# Substitutions in a minibinder against a plant Fe2OG dioxygenase domain

The target was an Fe2OG dioxygenase domain-containing protein from flowering plants (Mesangiospermae), possibly a single domain of the full protein. Its site consisted mainly of β-strands and their neighbouring loops.

Target sequence: MQVLRYKRSQYYSLHCDYFNNITHIKKGGQRVATMLMYLNDDVEGGETYFPMASAGECSCGGMMVRGLCVKPSQGDALLFWSLGLNGRLDPNTSHAGCPVLRGEKWSATKWMRERTVS

Starting 88-residue minibinder: MSDPFDVEDSRSVTVTFEGREYELFPAYPPGERDERPLQVVVRYDPEQFADLDPDEDDALIFIDKAFEILRAAARQHGIPLDLDDLER

Backbone model:
């Protein structure tokens, strides 16, 4: 688990949470889901943006974009997936941290791996 | 704000866990509905956690409880979240 602080103008570019390194996959399994907890409300911008998750529009760091935006709100826990049910990579889970416009964004992230069954 | 997402077909459910109610917001891909949502937000009353320090230890407690609430939602509403096979 990781606690992150984003200051004004900071962002996190578009990515998927799954591993591309075979060593990490063999050691503990692939990352299949992420829980992101928003820890504060004193922030403008800093949305979590999923471009492939909606046909609508939303605000990402002050810019209108196509997709799904989750506004940071203290006490909201966001669960999202990085793999489909068949165990294959799903690029529709790509997401970004939108730029922080005012205040600070505090969040905690826990990445979950698949259990090894055998 | 009552909806963490801006989706046309937003659905929220109420989950009872340990004598309290929580609101959950599943999100589904455009134009299709899978049995599993792609994103889910669990919304807690911030006053329930008002005494928590937002450091790593308190954040982990909050995250772990969110997983239990999600498991309760899967049972109460039949939402296929596949949470039992995840490493904690």
């Amino acid at each position: 688990m990781q606690v992150l602080r984003y200051k004004r103008s900071q962002y996190y570019s578009l990515h998927c949470d799954y591993f591309n390194n075979i060593t990490h996959i063999k050691k503990g399994g692939q990352r299949v889901a992420t829980m992101l907890m928003y820890l504060n409300d004193d922030v403008e911008g800093g949305e979590t943006y999923f471009p492939m998750a909606s046909a609508g529009e939303c605000s990402c760091g002050g810019m209108m974009v196509r997709g799904l935006c989750v506004k940071p709100s203290q006490g909201d826990a966001l669960l999202f997936w990085s793999l489909g049910l068949n165990g294959r990579l799903d690029p529709n889970t790509s997401h970004a941290g939108c730029p922080v416009l005012r205040g600070e964004k505090w969040s905690a992230t826990k990445w979950m791996r698949e259990r090894t069954v055998s | 704000m009552s909806d963490p997402f801006d989706v046309e077909d937003s659905r929220s459910v109420t989950v009872t866990f340990e004598g309290r109610e929580y609101e959950l917001f599943p999100a589904y891909p455009p134009g299709e509905r899978d049995e599993r949502p792609l994103q889910v937000v669990v919304r807690y009353d911030p006053e329930q956690f008002a005494d928590l320090d937002p450091d790593e230890d308190d954040a982990l407690i909050f995250i772990d409880k969110a997983f239990e609430i999600l498991r309760a939602a899967a049972r109460q509403h039949g939402i296929p979240l596949d949470l039992d096979d995840l490493e904690r």

None of these binders was made or assayed; structures and outcomes alike were computed.

In the starting model, the binder's third strand paired with the target backbone at Ala77 and Leu79. Its second helix lay across target Met1, Met35, Met37 and Met112, and its C-terminal tail hydrogen-bonded to target Arg113 and Arg115. A script chose the substitutions, applying each set to the best design so far, the parent sequence.

## Y28M + E87Y

In complex with the target, Y28M + E87Y was predicted to reduce affinity sharply. Binder Tyr28, in a loop, had only grazed target Ala53, whereas Glu87 in the tail had paired with the backbone of target Arg113 and rested against Arg115. The mutant could not be placed reliably, so neither substitution could be singled out.

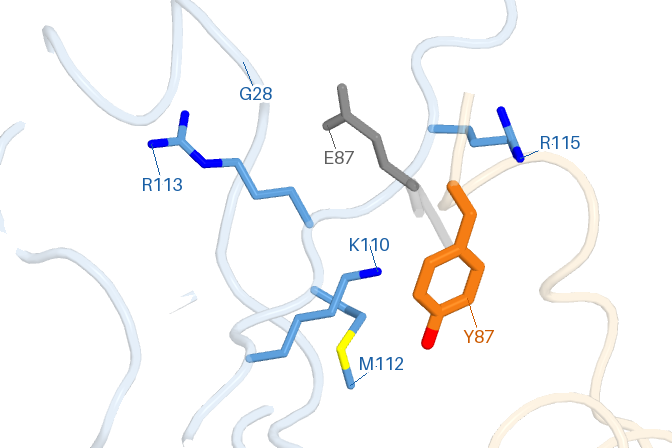
E87Y, laid onto the earlier design's pose, with the old side chain gray, the new one orange and target Gly28, Lys110, Met112, Arg113 and Arg115 blue. Each close-up shows one of several predicted models, with close polar atoms joined by dashes; the text goes by what most predictions agree on, which may be fewer bonds.

## A27M + L81V

Computed against the parent sequence, A27M + L81V was strongly negative for binding. Binder Ala27, in the second strand, had made only glancing contact with target Leu68, as had binder loop residue Leu81 with target Trp81. No dependable complex emerged, and such marginal contacts did not explain the loss.

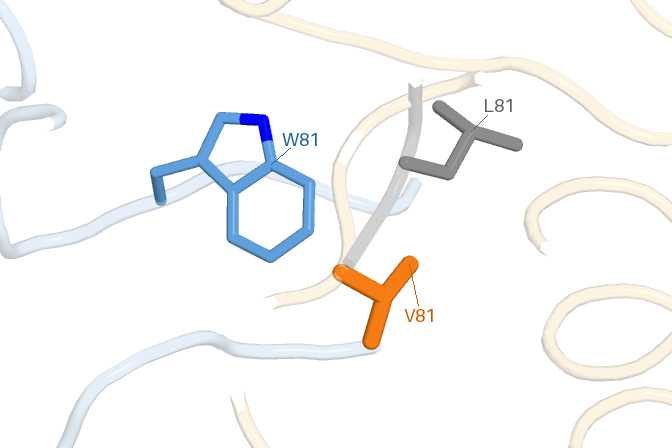
L81V beside target Trp81.

## V41M + L60M + F67K + L86K

The V41M + L60M + F67K + L86K mutant was modelled to bind far worse. On the binder's third strand, Val41 had met target Asp76 and Leu78. On its second helix, Leu60 had touched target Met1 and Lys110, and Phe67 had covered target Met35 and Met112. In its tail, Leu86 had sat against target Val32, Ala33 and Met112. Burying charged lysines against this nonpolar surface was a plausible cost, though the mutant's position was too uncertain to check.

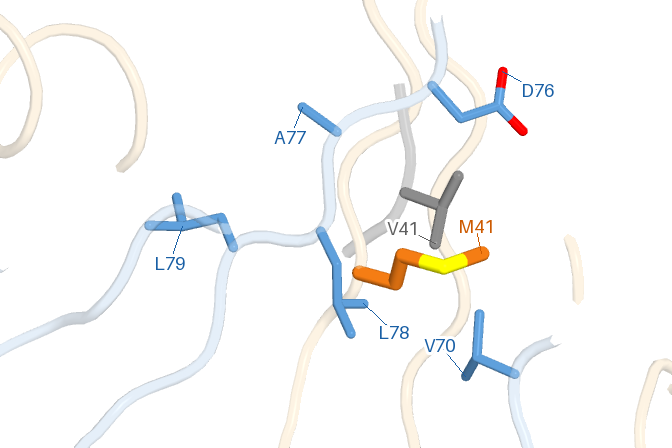
V41M with target Val70, Asp76, Ala77, Leu78 and Leu79.

## L83D + E87S

When L83D + E87S was introduced, predicted binding was greatly weakened. In the binder's tail, Leu83 had brushed target Leu79 and Trp81, while Glu87 had engaged target Arg113 and Arg115. A carboxylate may have been unwelcome beside the hydrophobic pair, but there was no trustworthy complex in which to see it.

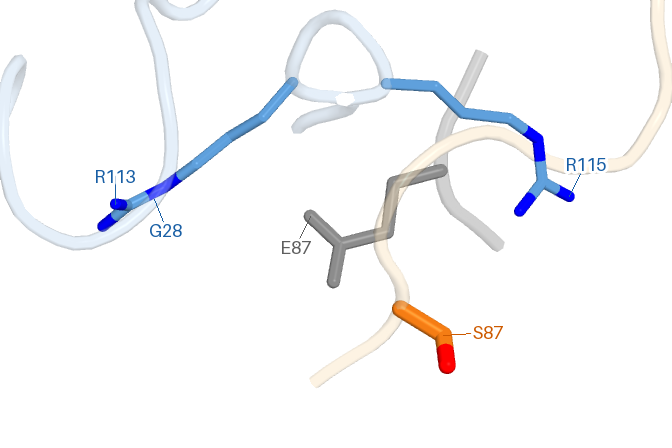
E87S, laid onto the earlier design's pose, with target Gly28, Arg113 and Arg115.

## R36T + E87D

R36T + E87D was notable for severely impairing predicted binding. Binder Arg36 had reached from its loop to lie against target Trp81 and Leu85 and hydrogen-bond to the Leu83 backbone. Threonine probably lacked that reach. However, binder Glu87, beside target Arg115, was shortened too, and the new contacts remained unresolved.

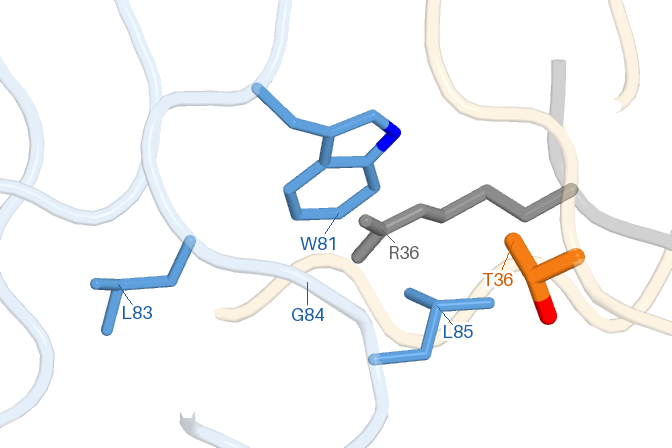
R36T with target Trp81, Leu83, Gly84 and Leu85.

## R36L + P37W + L38V + Y44S

R36L + P37W + L38V + Y44S was a strongly affinity-reducing change in the prediction. It altered both ends of the binder's third strand. Arg36, Pro37 and, marginally, Leu38 had met target Trp81 at one end, while Tyr44 had engaged target Met37 and Gly75 at the other. Disturbing both ends may have loosened the pairing, though no clear binding mode was found. The starting design remained the parent sequence.

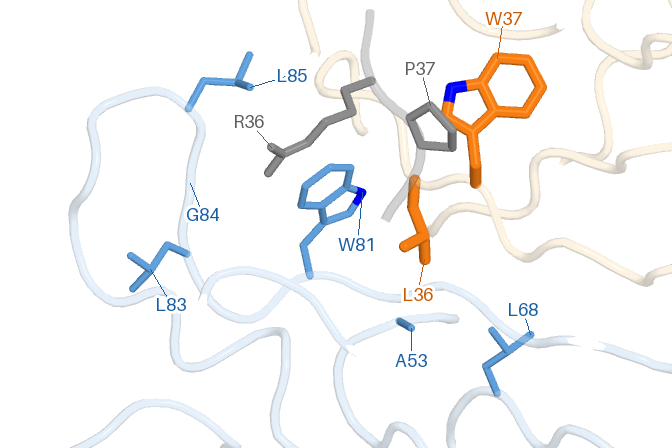
R36L + P37W, laid onto the earlier design's pose, with target Ala53, Leu68, Trp81, Leu83, Gly84 and Leu85.

## E87R

Compared with the parent sequence, E87R came out positive for computed binding and was carried forward. Binder Arg87 kept the backbone pairing with target Arg113, packed against that residue instead of Arg115, and added a hydrogen bond to the target Gly28 backbone. Binder Glu35 also gained contact with target Leu85.

In this background, the gains apparently outweighed having like charges close together: binder Arg87 near target Arg113, and binder Arg88 near target Lys110.

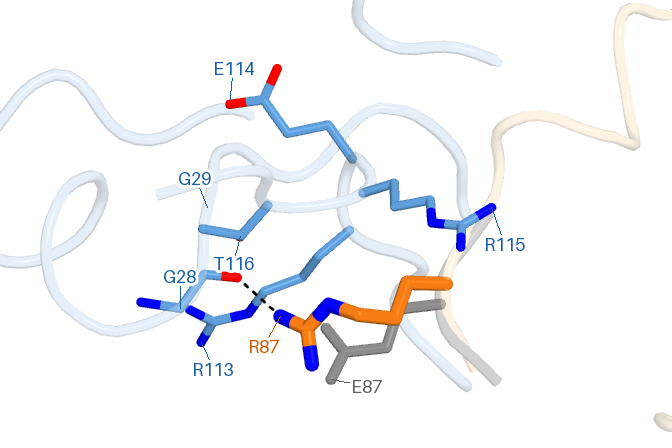
E87R with target Gly28, Gly29, Arg113, Glu114, Arg115 and Thr116.

## Y44F + L60E + D85L + L86I

The Y44F + L60E + D85L + L86I mutant was predicted to bind better and became the parent sequence. Binder Leu85 retained the backbone bond to target Arg115 and added packing against Trp81, whose indole ring is a natural partner for leucine. Binder Ile86 stayed on target Ala33, Trp81 and Met112 but left Val32. Binder Phe44 preserved the tyrosine's contacts, suggesting the hydroxyl was dispensable, and Glu60 kept target Met1 while no longer packing against Lys110.

Elsewhere, target Trp81 gained contact with binder Asp82 and lost its hydrogen bond to binder Pro37. Better coverage of that tryptophan may have helped, but no substitution was tested alone.

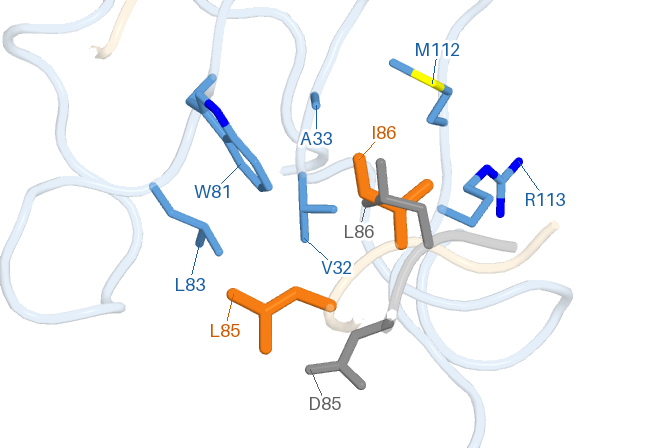
L86I + D85L with target Val32, Ala33, Trp81, Leu83, Met112 and Arg113.

## P29M + V42T

Introducing P29M + V42T greatly weakened modelled binding. Binder loop residue 29 traded a faint contact with target Leu85 for packing against Ala53, and binder Thr42 kept valine's backbone bond to target Ala77. These contacts did not account for the drop; a more flexible loop or a poorly satisfied hydroxyl on the strand might have contributed.

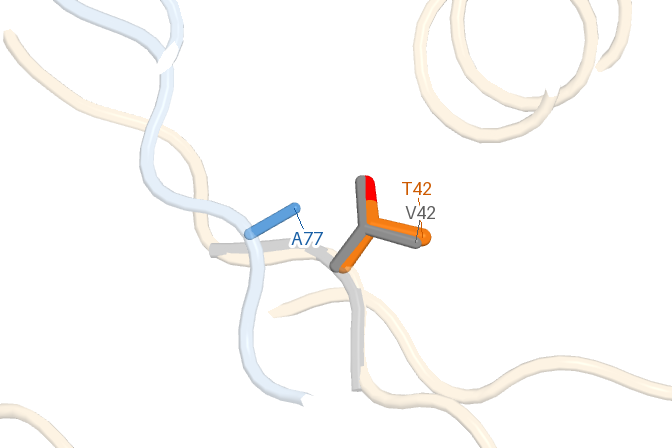
V42T beside target Ala77.

## V41A

V41A deserved a look because, on its own, it impaired predicted binding. Binder Val41 had fitted against target Asp76 and Leu78, whereas alanine scarcely reached Ala77 and Leu78. Despite some new packing elsewhere, backbone bonds from binder Pro4 to target Lys71 and from binder Leu38 to target Trp81 disappeared. Valine's branched side chain probably helped seat the strand, and it was retained.

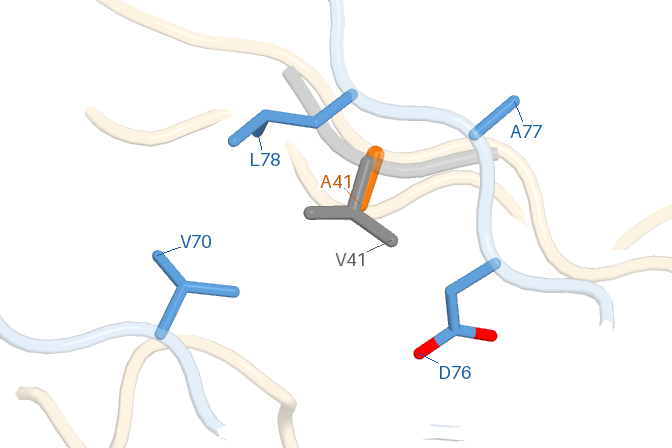
V41A with target Val70, Asp76, Ala77 and Leu78.

## D3P + F49A

In the modelled complex, D3P + F49A enhanced affinity, and both substitutions were kept. In the binder's first helix, Phe49 had lain against target Met37, Gln74 and Gly75. Alanine held only Gln74, adding a hydrogen bond through its own backbone. Binder Leu52 now settled onto target Met37 and Leu39, perhaps using room the ring had vacated, and binder Arg87 bonded to target Thr116. Binder position 3 made no lasting contact either way, though proline could have stiffened its loop.

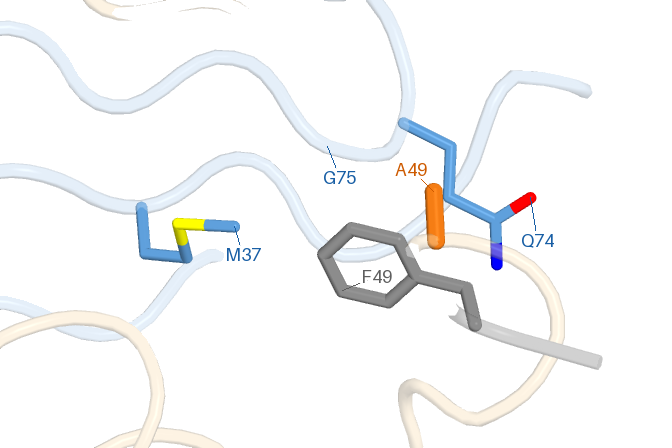
F49A with target Met37, Gln74 and Gly75.

## P4Y + A27V + R43N + R87Q

Against the parent sequence, the computed effect of P4Y + A27V + R43N + R87Q on binding was strongly negative. Binder Tyr4 gave up proline's backbone bond to target Lys71 and lay against Met52, Ala53 and Asn92 instead. Binder Val27, like alanine, only skimmed target Leu68. On the binder's third strand, Asn43 replaced a salt bridge to target Asp76 with a hydrogen bond, while binder Gln87 kept only the pairing with target Arg113. The shifted N-terminal loop and lost charge pair were plausible causes that could not be separated.

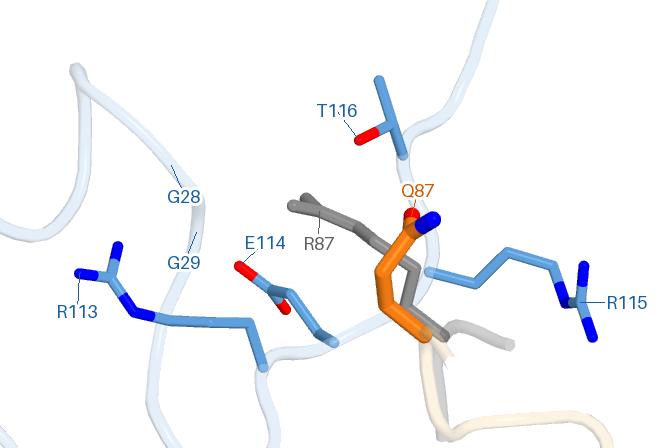
R87Q with target Gly28, Gly29, Arg113, Glu114, Arg115 and Thr116.

## E35G + L38P

The E35G + L38P mutant was expected to bind worse. Binder Gly35 exchanged packing against target Leu85 for a backbone bond to it. Binder Leu38 had paired backbone to backbone with target Trp81; proline still hydrogen-bonded to that residue, but the pairing was gone. Binder Arg36 also lost contacts with target Trp81 and Leu83. Proline, with no amide hydrogen and restricted geometry, may have distorted the start of the strand, although glycine could also have loosened the loop.

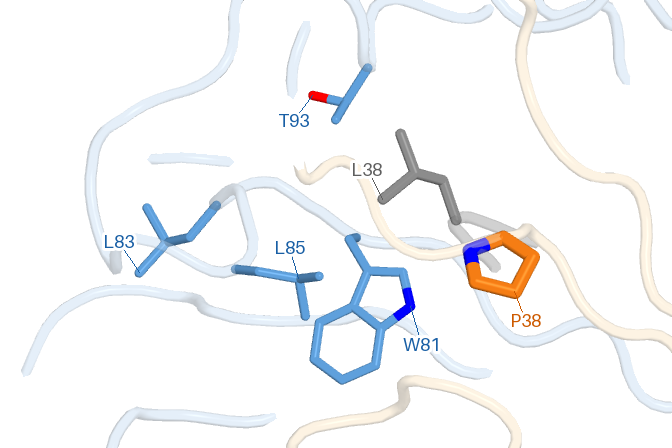
L38P with target Trp81, Leu83, Leu85 and Thr93.

## V7S + R87E

When V7S + R87E was introduced, predicted binding was essentially unchanged, and the parent sequence stayed. Binder loop residue 7 lost its faint contacts with target Ser54 and Leu68. Binder Glu87 gave up arginine's bonds to target Gly28, Glu114 and Thr116 but kept the Arg113 pairing and returned to Arg115, which also gained a bond from binder Ile86. Arginine's earlier advantage thus seemed to depend on context, unless the serine was compensating.

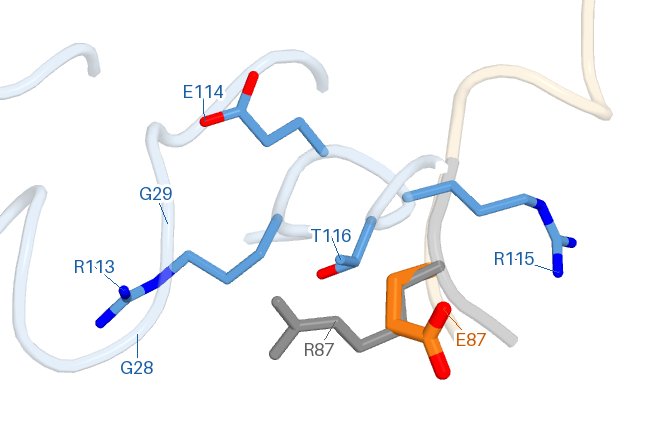
R87E with target Gly28, Gly29, Arg113, Glu114, Arg115 and Thr116.

## L52V + F67M

L52V + F67M was instructive in that it hardly moved computed binding; it was not kept. The binder's shorter Val52 largely withdrew from target Met37 and Leu39, while binder Met67 covered target Met35 and Met112 as phenylalanine had. Hydrophobic bulk, with or without a ring, appeared sufficient at position 67.

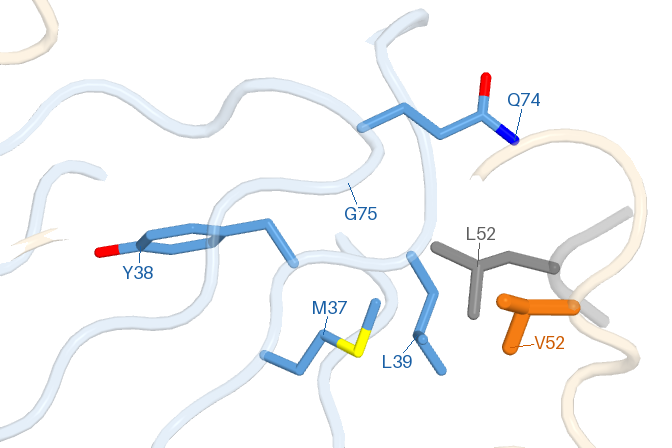
L52V with target Met37, Tyr38, Leu39, Gln74 and Gly75.

## V7S

V7S alone was predicted to be affinity-neutral and was not adopted. Losing the binder's light touch on target Ser54 and Leu68 cost nothing discernible. This suggested that the serine had not been masking a penalty from R87E.

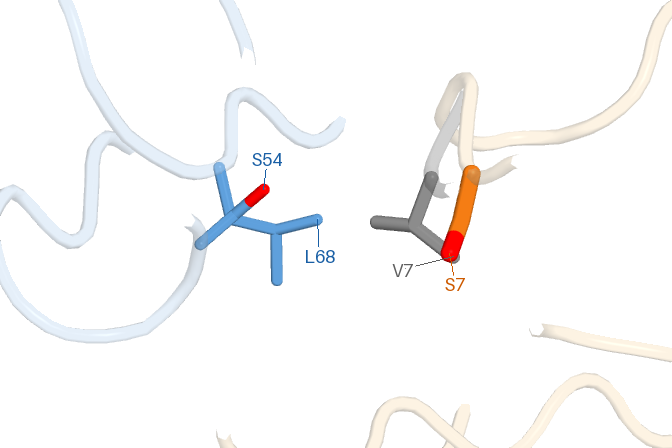
V7S with target Ser54 and Leu68.

## The resulting design and what the target wants

The best design carried D3P + Y44F + F49A + L60E + D85L + L86I + E87R. It was predicted to bind far better than the starting design, with a confidently modelled interface.

Final sequence: MSPPFDVEDSRSVTVTFEGREYELFPAYPPGERDERPLQVVVRFDPEQAADLDPDEDDAEIFIDKAFEILRAAARQHGIPLDLDLIRR

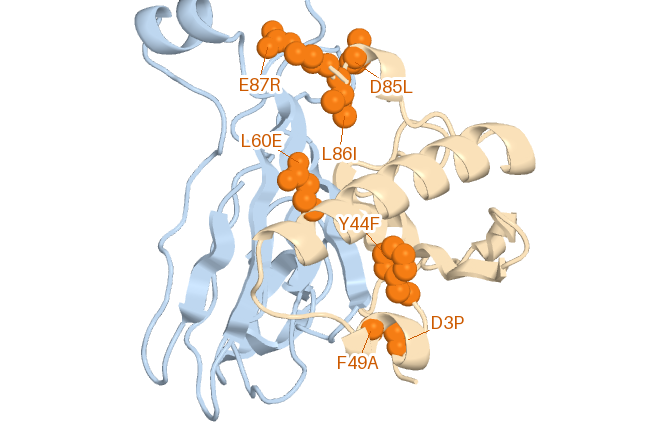
The whole final complex, with the target pale blue, the binder pale orange and side chains that differ from the start as orange spheres.

The predictions favored an extended binder backbone pairing through positions 38, 40, 42 and 44 with target Trp81, Leu79, Ala77 and Gly75. Along it, they favored valine at 41 against target Leu78, arginine at 43 opposite target Asp76, and an aromatic ring at 44 over target Met37, with binder Arg36 reaching target Trp81 from the preceding loop. Of these preferences, only valine over alanine was isolated.

They also favored nonpolar binder side chains at 62, 63, 66 and 67 over the target's methionines, beside a salt bridge from binder Asp64 to target Lys110, although only 67 was varied. The preferred tail had aliphatic residues at 85 and 86 against target Trp81 and backbone bonds to target Arg113 and Arg115. In the final background, either arginine or glutamate served at binder position 87.

The predictions argued most directly against shrinking binder Val41. Less certainly, because these changes came in combinations, they disfavored lysine at binder positions 67 and 86, aspartate at 83, proline at 38, threonine at 42, and replacing the arginines at 36 and 43.